# Side-chain preferences of a nanobody modelled against a sigma-70 factor

The surface covered by the binder is helical, with aromatic side chains flanked by acidic ones. It belongs to an RNA polymerase sigma-70 factor from Sphingobacteriaceae, possibly represented here by a single domain. The binder is a 124-residue nanobody. Every structure and binding effect described here is computed, not measured.

Target sequence: MTEYKLYDDQHLVQLMRSDERAFAEIYDRYWDKMLGVAYNRLGNLEEAEECVQDVLYKLWKLREDLDLVSLELRSYLARAIRNQAFNILDRRYRERVKHGNYTPTEDIYLLSPERELIIRELQQQIDDSINALPPQCQLVFKLSRQQGLSNKEIAETLNLSENTVKSHLKKANKDIQGNIKLLTTLVFFYTFL

Starting nanobody: QVQLQESGGGLVQAGGSLRLSCATSTHLQSLFAVAWFRQAPGKEREFVAVLNLMFGTTDYANSVKNRFTISRDNAKNTVYLQMNSLKPEDTAVYYCAALRRRGDTTDPSEYNNWGQGTQVTVSS

The two are predicted to dock like this:
Amino acid sequence: MTEYKLYDDQHLVQLMRSDERAFAEIYDRYWDKMLGVAYNRLGNLEEAEECVQDVLYKLWKLREDLDLVSLELRSYLARAIRNQAFNILDRRYRERVKHGNYTPTEDIYLLSPERELIIRELQQQIDDSINALPPQCQLVFKLSRQQGLSNKEIAETLNLSENTVKSHLKKANKDIQGNIKLLTTLVFFYTFL
Amino acid sequence: QVQLQESGGGLVQAGGSLRLSCATSTHLQSLFAVAWFRQAPGKEREFVAVLNLMFGTTDYANSVKNRFTISRDNAKNTVYLQMNSLKPEDTAVYYCAALRRRGDTTDPSEYNNWGQGTQVTVSS
Repeated sequence: MTEYKLYDDQHLVQLMRSDERAFAEIYDRYWDKMLGVAYNRLGNLEEAEECVQDVLYKLWKLREDLDLVSLELRSYLARAIRNQAFNILDRRYRERVKHGNYTPTEDIYLLSPERELIIRELQQQIDDSINALPPQCQLVFKLSRQQGLSNKEIAETLNLSENTVKSHLKKANKDIQGNIKLLTTLVFFYTFL
Repeated sequence: QVQLQESGGGLVQAGGSLRLSCATSTHLQSLFAVAWFRQAPGKEREFVAVLNLMFGTTDYANSVKNRFTISRDNAKNTVYLQMNSLKPEDTAVYYCAALRRRGDTTDPSEYNNWGQGTQVTVSS
């Protein structure tokens, strides 16, 4: 029996393409951490659970399309949670405006600006982590993650070897994970203490 | 606090068919699994069928295998139980339940979101 608990994230990501048990380990490893991040943004447990499940579902569904060699799992999940929480906050705001559900005071003005500030600060920290990468490493990361290019396509576009592209993505993922890990841990403590 | 609403129960003669519906208050892809359980009078609630929404797989109790089919309509946020070749022993209140997080999908104690139930009565 394979003890996937002992595998690091990179091995699990490679295995999850063909083995749902590897994905199940990722799921169990990250559920509580992701729930903490989502709850901090949403303030509602049911919405936070929905957010986490949607993100994990998308990861499973995209497992064959992702460049799994360079995927930094923690950073990917943190970005995915932020984006999904954004979508849920937008939906909540639109529902409140549509149904006229205002608080009796100035909370209407604070609802949108407070949400935007929290989201902006987290987005800024992630963007700062990306911008702190060396220029070529940053470009490789953006082409891989934001435009979905394969390592071979990135290598051809930038006139690099595939091994050089893999090295840049490994460094980028490591650096971004390091910067986001502290934030995720602090948010987790705040949410559940 | 996923809200679940069953419908489609009723009286049917043995050998007949019925389709139960379970409408959910959230989109189905946000759930790990939706399952059907049933409870006959004086008996404990028992597993019938489950749709694992994460992996797209299904599982059935041996007593209903090859007669019942679980399916989904994502646009309607609804899970269905098609029940064919019904027998008097299928008479029960049928409940749908939702699991938000990975767990044992056939164990009713793992589910914290339940519908109110719909009566299915199979006459001989």

Residues are numbered sequentially along each chain, without an antibody numbering scheme. All mutations are in the binder, and each mutant is made from and compared with the best design so far, called the template.

## 1. Gln29Ser and Arg102Phe

In the Gln29Ser/Arg102Phe mutant, predicted recognition of the target is far poorer than in the template. In the starting design, Gln29 of CDR1 rests against target Tyr57. Arg102 of CDR3 lies along target Ala24 and Tyr27, makes a backbone hydrogen bond to Tyr27 and forms a salt bridge with Asp28. Phenylalanine cannot supply that charge, and the mutant finds no reliable placement.

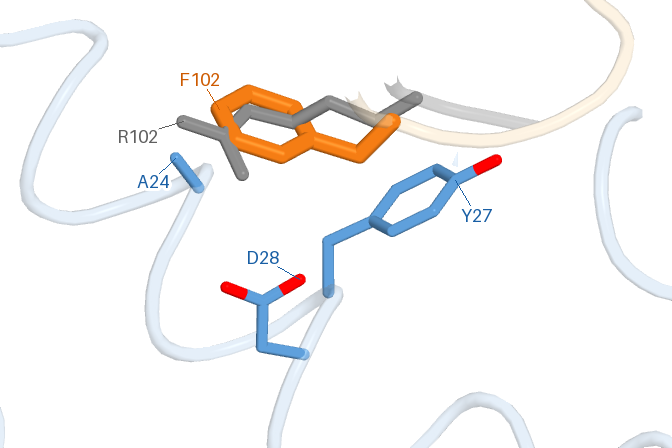
Arg102Phe beside target Ala24, Tyr27 and Asp28, with the old side chain in gray, the new one in orange and target residues in blue. Only one of the repeated predictions is pictured each time, with dashes for its possible hydrogen bonds; the description keeps to bonds found in a majority of the models.

## 2. Phe55Ile, Arg100Leu and Arg101Lys

Following Phe55Ile, Arg100Leu and Arg101Lys, the modelled complex shows severely impaired binding. Phe55 of CDR2 normally meets target Glu20, Phe23 and Trp60. In CDR3, Arg100 lies against target Glu49 and Glu50, while Arg101 covers Trp31 and pairs with Asp32. The mutant gives up both a ring and a charge, and without a dependable structure their effects cannot be separated.

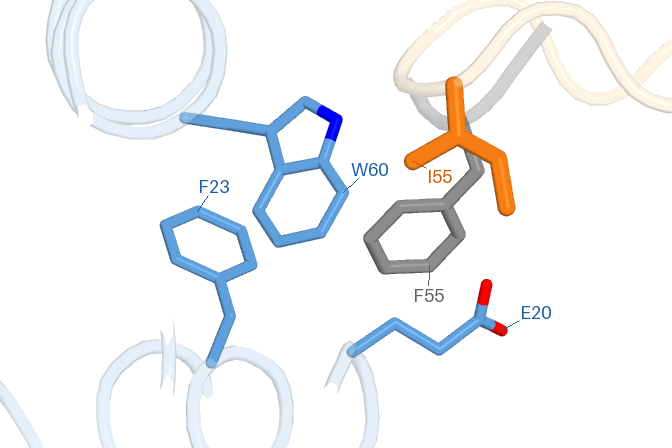
Phe55Ile, laid onto the template's pose, near target Glu20, Phe23 and Trp60.

## 3. Ser30Asn and Leu31Phe

Ser30Asn with Leu31Phe is expected to raise affinity for the target. Both CDR1 positions keep their contacts: residue 30 against target Glu50, and residue 31 through a backbone hydrogen bond to Gln53. Binder Val2 gains a backbone hydrogen bond to target Glu46, but the local contacts do not explain the improvement. This mutant becomes the template.

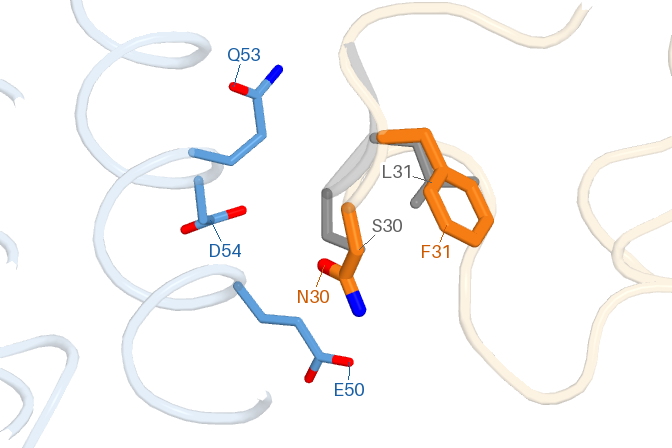
Ser30Asn and Leu31Phe with target Glu50, Gln53 and Asp54.

## 4. Phe55His and Arg102Asn

Carrying Phe55His and Arg102Asn, the nanobody is probably a much weaker binder than the template, and its position becomes uncertain. Histidine offers a smaller, more polar ring to target Phe23 and Trp60, while short, neutral asparagine cannot form the salt bridge to Asp28. Either could be responsible.

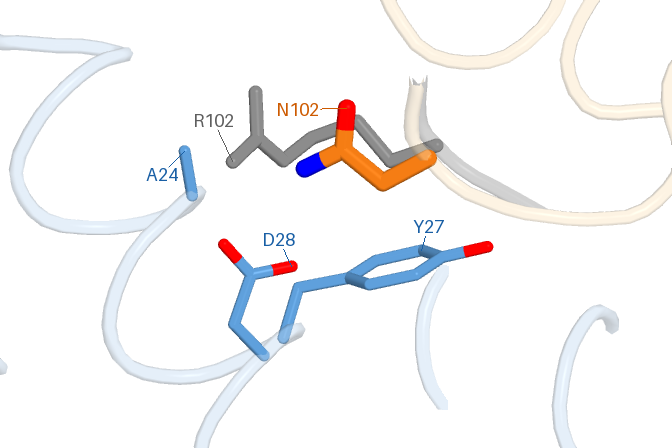
Arg102Asn, superposed on the template's pose, with target Ala24, Tyr27 and Asp28.

## 5. Phe32Tyr, Met54Trp and Arg102Trp

Carrying Phe32Tyr, Met54Trp and Arg102Trp, the computed complex appears far less stable than the template, with no settled arrangement. All three original residues touch target Tyr27, and Met54 of CDR2 also reaches Phe23, Leu56, Tyr57 and Trp60. Enlarging them together may crowd this patch, besides removing the charge opposite Asp28.

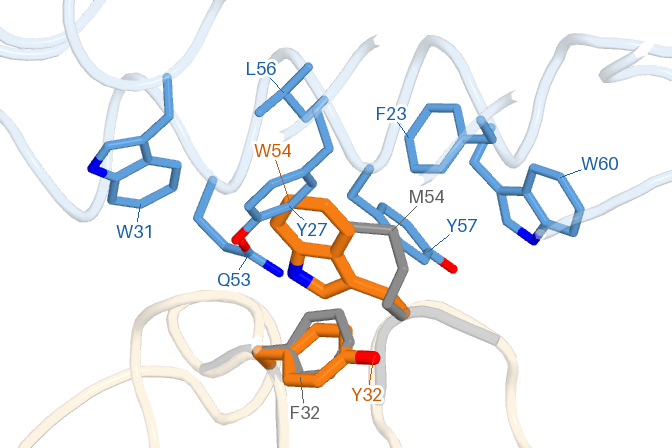
Met54Trp and Phe32Tyr, laid onto the template's pose, among target Phe23, Tyr27, Leu56, Tyr57 and Trp60.

## 6. Arg100His and Arg101Tyr

In the Arg100His/Arg101Tyr mutant, predicted recognition is much poorer, and no convincing complex emerges. In the current template, Arg100 forms salt bridges with target Glu46 and Glu49, and Arg101 with Asp32. Two largely neutral rings would leave these carboxylates without their positive partners.

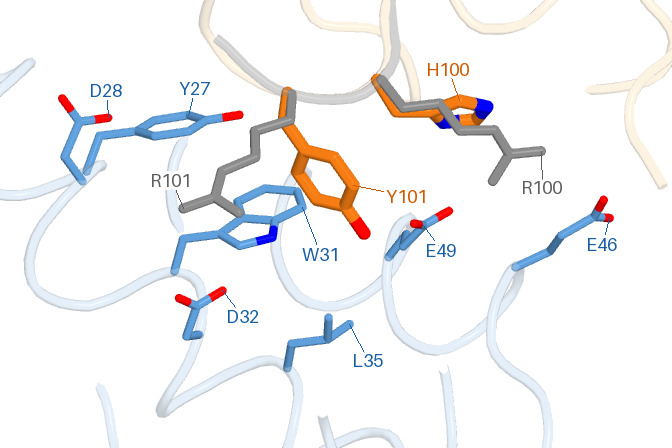
Arg101Tyr and Arg100His, overlaid on the template's pose, near target Trp31, Asp32, Glu46 and Glu49.

## 7. Gln29Ser and Arg102Thr

Following Gln29Ser and Arg102Thr, modelled binding is greatly impaired and the binder cannot be placed reliably. Serine shortens the side chain against target Tyr57, and threonine lacks the reach and charge to pair with Asp28. Because Gln29Ser again accompanies the loss of Arg102, its own effect remains unknown.

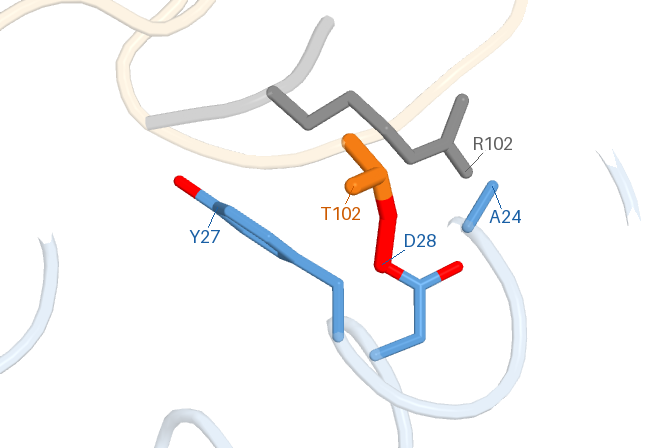
Arg102Thr beside target Ala24, Tyr27 and Asp28.

## 8. Phe31Pro and Arg102Pro

Phe31Pro with Arg102Pro is expected to lower affinity sharply. The original residues make backbone hydrogen bonds to target Gln53 and Tyr27, respectively. Proline has no amide hydrogen and restricts the backbone, so it may distort both loops, although the model is too uncertain to show this.

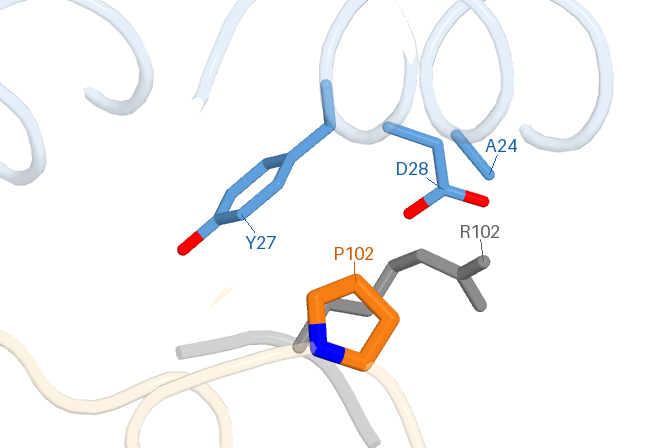
Arg102Pro with target Ala24, Tyr27 and Asp28.

## 9. Met54Phe and Phe55Ile

Carrying Met54Phe and Phe55Ile, the nanobody is predicted to bind far more weakly, with no trustworthy orientation. These CDR2 neighbours share target Phe23 and Trp60. Position 54 exchanges a flexible chain for a rigid ring, while position 55 exchanges its ring for a branched chain that may cover aromatic faces less well.

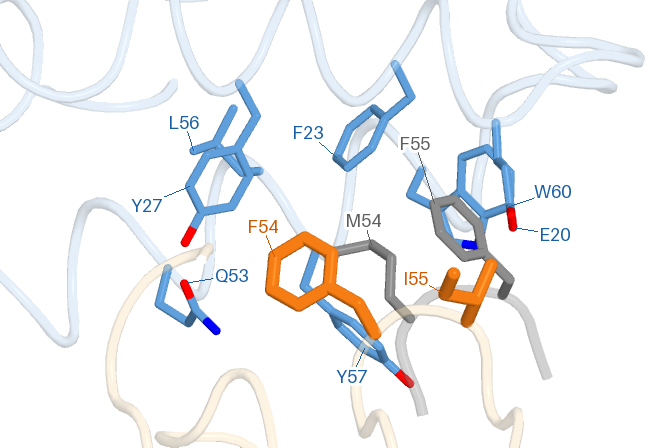
Met54Phe and Phe55Ile among target Glu20, Phe23, Tyr27, Leu56, Tyr57 and Trp60.

## 10. Leu53Ile and Arg102Tyr

With Leu53Ile and Arg102Tyr, the modelled complex appears much less stable and has no well-defined geometry. Leu53 of CDR2 only grazes target Tyr57, so losing the salt bridge from Arg102 to target Asp28 seems the likelier cause.

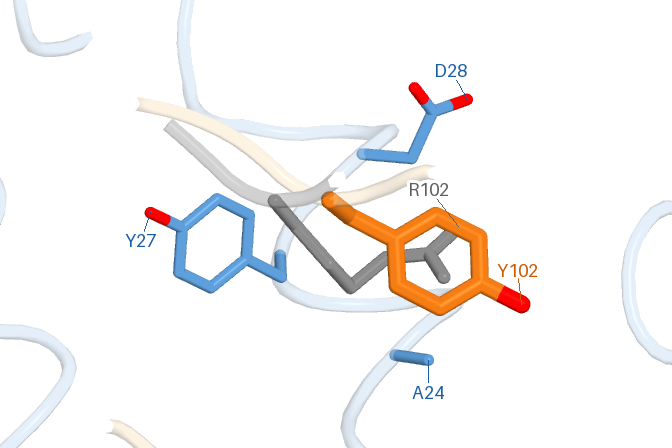
Arg102Tyr near target Ala24, Tyr27 and Asp28.

## 11. Asn30Ser, Leu53Ile and Met54Phe

In the Asn30Ser/Leu53Ile/Met54Phe mutant, predicted recognition is improved over the template. The restored Ser30 still meets target Glu50, and Ile53 makes no consistent contact. Phe54 keeps target Phe23, Tyr27, Leu56 and Tyr57, and exchanges Trp60 for Gln53. A ring plausibly suits this largely hydrophobic patch, which casts suspicion on Phe55Ile in mutant 9.

The binder also shifts. Its Val2 and Thr26 now rest on target Glu46, and His27 hydrogen-bonds to Glu50. Backbone bonds from binder Gln1 and Val2 to Glu46 disappear, as does the contact of Gln29 with target Tyr57. No single mutation can be credited, and all three pass into the template.

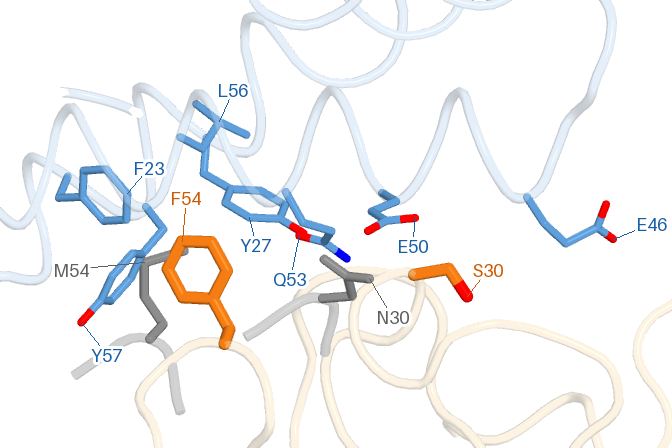
Met54Phe and Asn30Ser with target Phe23, Tyr27, Glu50, Gln53, Leu56 and Tyr57.

## 12. Ser30Thr and Arg101Leu

Following Ser30Thr and Arg101Leu, the computed complex shows markedly impaired binding. Leu101 retains target Trp31 and touches Glu49, but the salt bridge to Asp32 is gone. Thr30 leaves target Glu50 and only brushes Gln53. The binder moves, gaining contacts with target Tyr57 and Trp60 while its Val2, Thr26 and His27 release Glu46 and Glu50. The added packing apparently cannot make up for these losses.

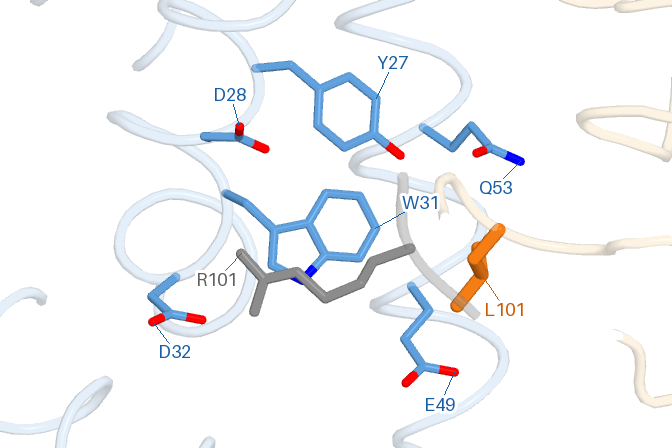
Arg101Leu near target Trp31, Asp32 and Glu49.

## 13. Thr26Ile, Ser30Thr and Arg100Tyr

Thr26Ile, Ser30Thr and Arg100Tyr together are expected to lower affinity substantially. Ile26 of CDR1 stays against target Glu46, and Thr30 trades Glu50 for Glu46 and Glu49, hydrogen-bonding to the Glu46 backbone. Tyr100 keeps the packing on target Glu49 and the backbone bond to Gln53, but loses both salt bridges. The missing charge is a plausible cause, although Ser30Thr is shared with the previous mutant.

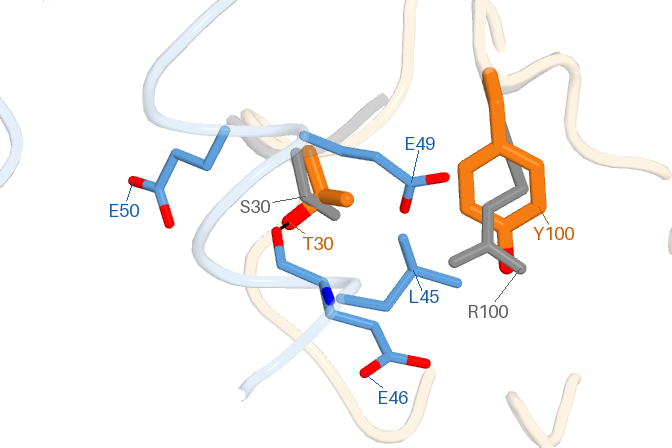
Arg100Tyr and Ser30Thr with target Leu45, Glu46, Glu49 and Glu50.

## 14. Thr26His, His27Tyr and Phe55Ile

Carrying Thr26His, His27Tyr and Phe55Ile, the nanobody is probably a far weaker binder, and its modelled position is unreliable. Larger side chains replace the CDR1 residues facing target Glu46 and Glu50, and the ring against Trp60 is removed. Isoleucine at 55 again accompanies a large loss, though never on its own.

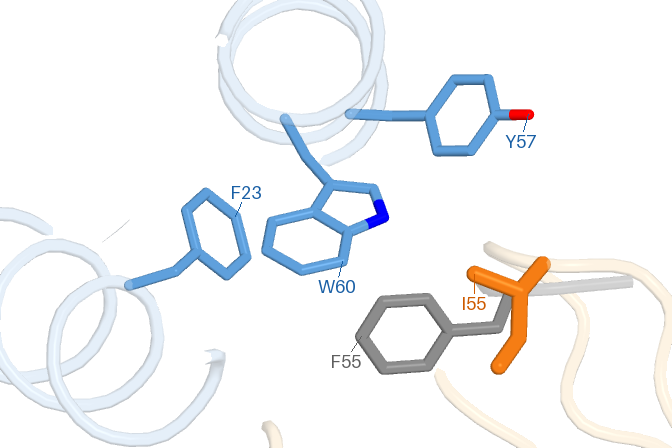
Phe55Ile, laid onto the template's pose, near target Phe23, Tyr57 and Trp60.

## 15. Phe31Leu and Arg102Phe

Carrying Phe31Leu and Arg102Phe, the predicted complex appears far less stable and lacks a clear binding mode. Phe31 now makes only marginal contact with target Gln53, and leucine served there in the starting design. Suspicion therefore falls mainly on losing the arginine opposite target Asp28.

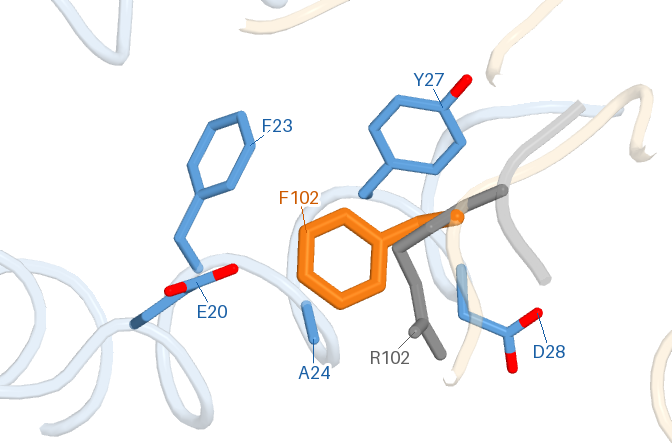
Arg102Phe beside target Glu20, Phe23, Ala24, Tyr27 and Asp28.

## 16. His27Arg and Phe55Tyr

In the His27Arg/Phe55Tyr mutant, predicted recognition is better than in the template. Arg27 replaces a hydrogen bond to target Glu50 with a salt bridge, although it also touches the like-charged Arg91. Where Phe55 met only target Trp60, Tyr55 also packs against Phe23 and Glu20 and hydrogen-bonds to the latter. Tyrosine thus keeps the ring while offering a hydroxyl to the acidic rim. Either mutation may contribute, and both enter the template.

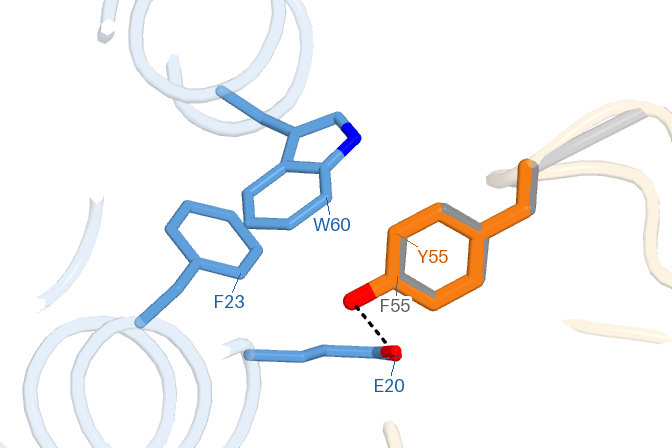
Phe55Tyr with target Glu20, Phe23 and Trp60.

## 17. Arg100Gln and Arg102Tyr

Following Arg100Gln and Arg102Tyr, the modelled complex shows impaired binding. Gln100 preserves the backbone bond to target Gln53 but loses the salt bridges to Glu46 and Glu49. Tyr102 still lies on target Ala24 and Tyr27 and gains a hydrogen bond to Glu20, but gives up the Asp28 salt bridge and the backbone bond to Tyr27. A defined complex can therefore form without these arginines, though neutral replacements seem to compensate only partly.

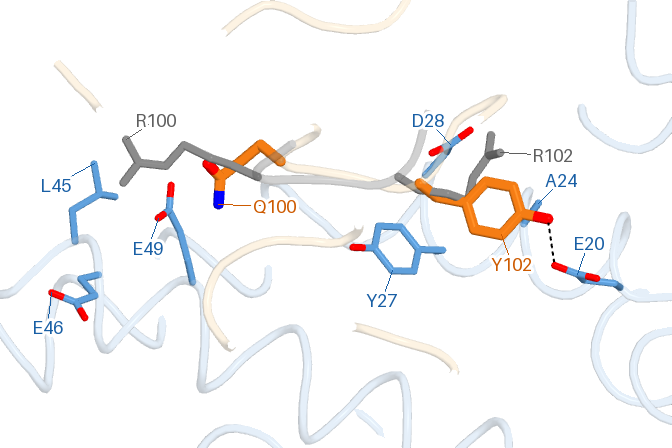
Arg102Tyr and Arg100Gln with target Glu20, Ala24, Tyr27, Asp28, Glu46 and Glu49.

## 18. Ser30Thr, Phe32Val and Tyr55Trp

Ser30Thr, Phe32Val and Tyr55Trp are expected to reduce affinity greatly, and yield no credible placement. Threonine adds a branch beside target Glu46 and Glu50, valine removes the ring against Tyr27, and bulky tryptophan lacks the hydroxyl for Glu20. Their separate costs are unresolved.

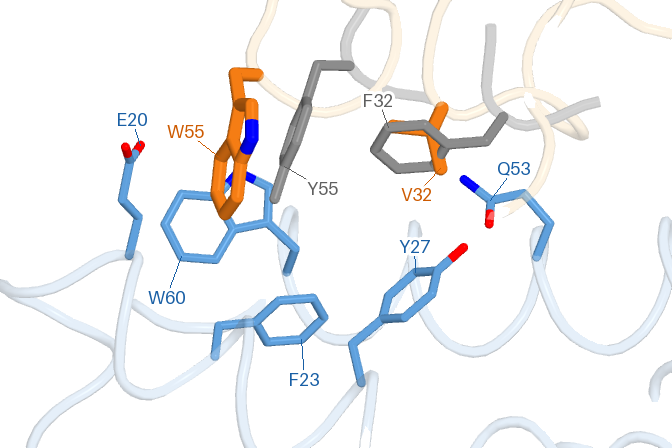
Tyr55Trp and Phe32Val, superposed on the template's pose, near target Glu20, Phe23, Tyr27, Gln53 and Trp60.

## What the target asks of a binder

The best design is mutant 16, predicted to bind far better than the start through a well-defined interface. It carries His27Arg, Leu31Phe, Leu53Ile, Met54Phe and Phe55Tyr.

Final nanobody: QVQLQESGGGLVQAGGSLRLSCATSTRLQSFFAVAWFRQAPGKEREFVAVLNIFYGTTDYANSVKNRFTISRDNAKNTVYLQMNSLKPEDTAVYYCAALRRRGDTTDPSEYNNWGQGTQVTVSS

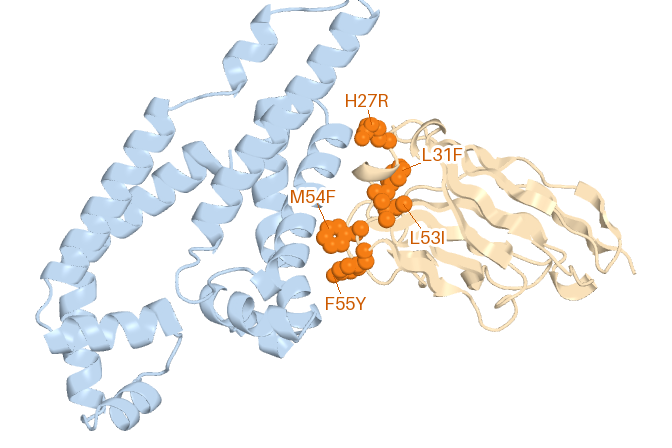
The final complex, with the target in pale blue, the binder in pale orange and side chains that differ from the start as orange spheres.

The predictions favor positive charges opposite the target's acidic residues: binder Arg100 for Glu46 and Glu49, Arg101 for Asp32, Arg102 for Asp28, and Arg27 for Glu50. On the aromatic patch they favor binder Phe32 against target Tyr27, Phe54 among Phe23, Tyr27, Leu56 and Tyr57, and Tyr55 bridging Phe23 and Trp60 to Glu20. A small serine at binder position 30 fits beside target Glu46 and Glu50.

Since the mutations always come in groups, these preferences are inferences. The predictions argue most consistently against replacing the CDR3 arginines, and also disfavor threonine at 30, loop prolines, changes to Phe32, and isoleucine, histidine or tryptophan at 55.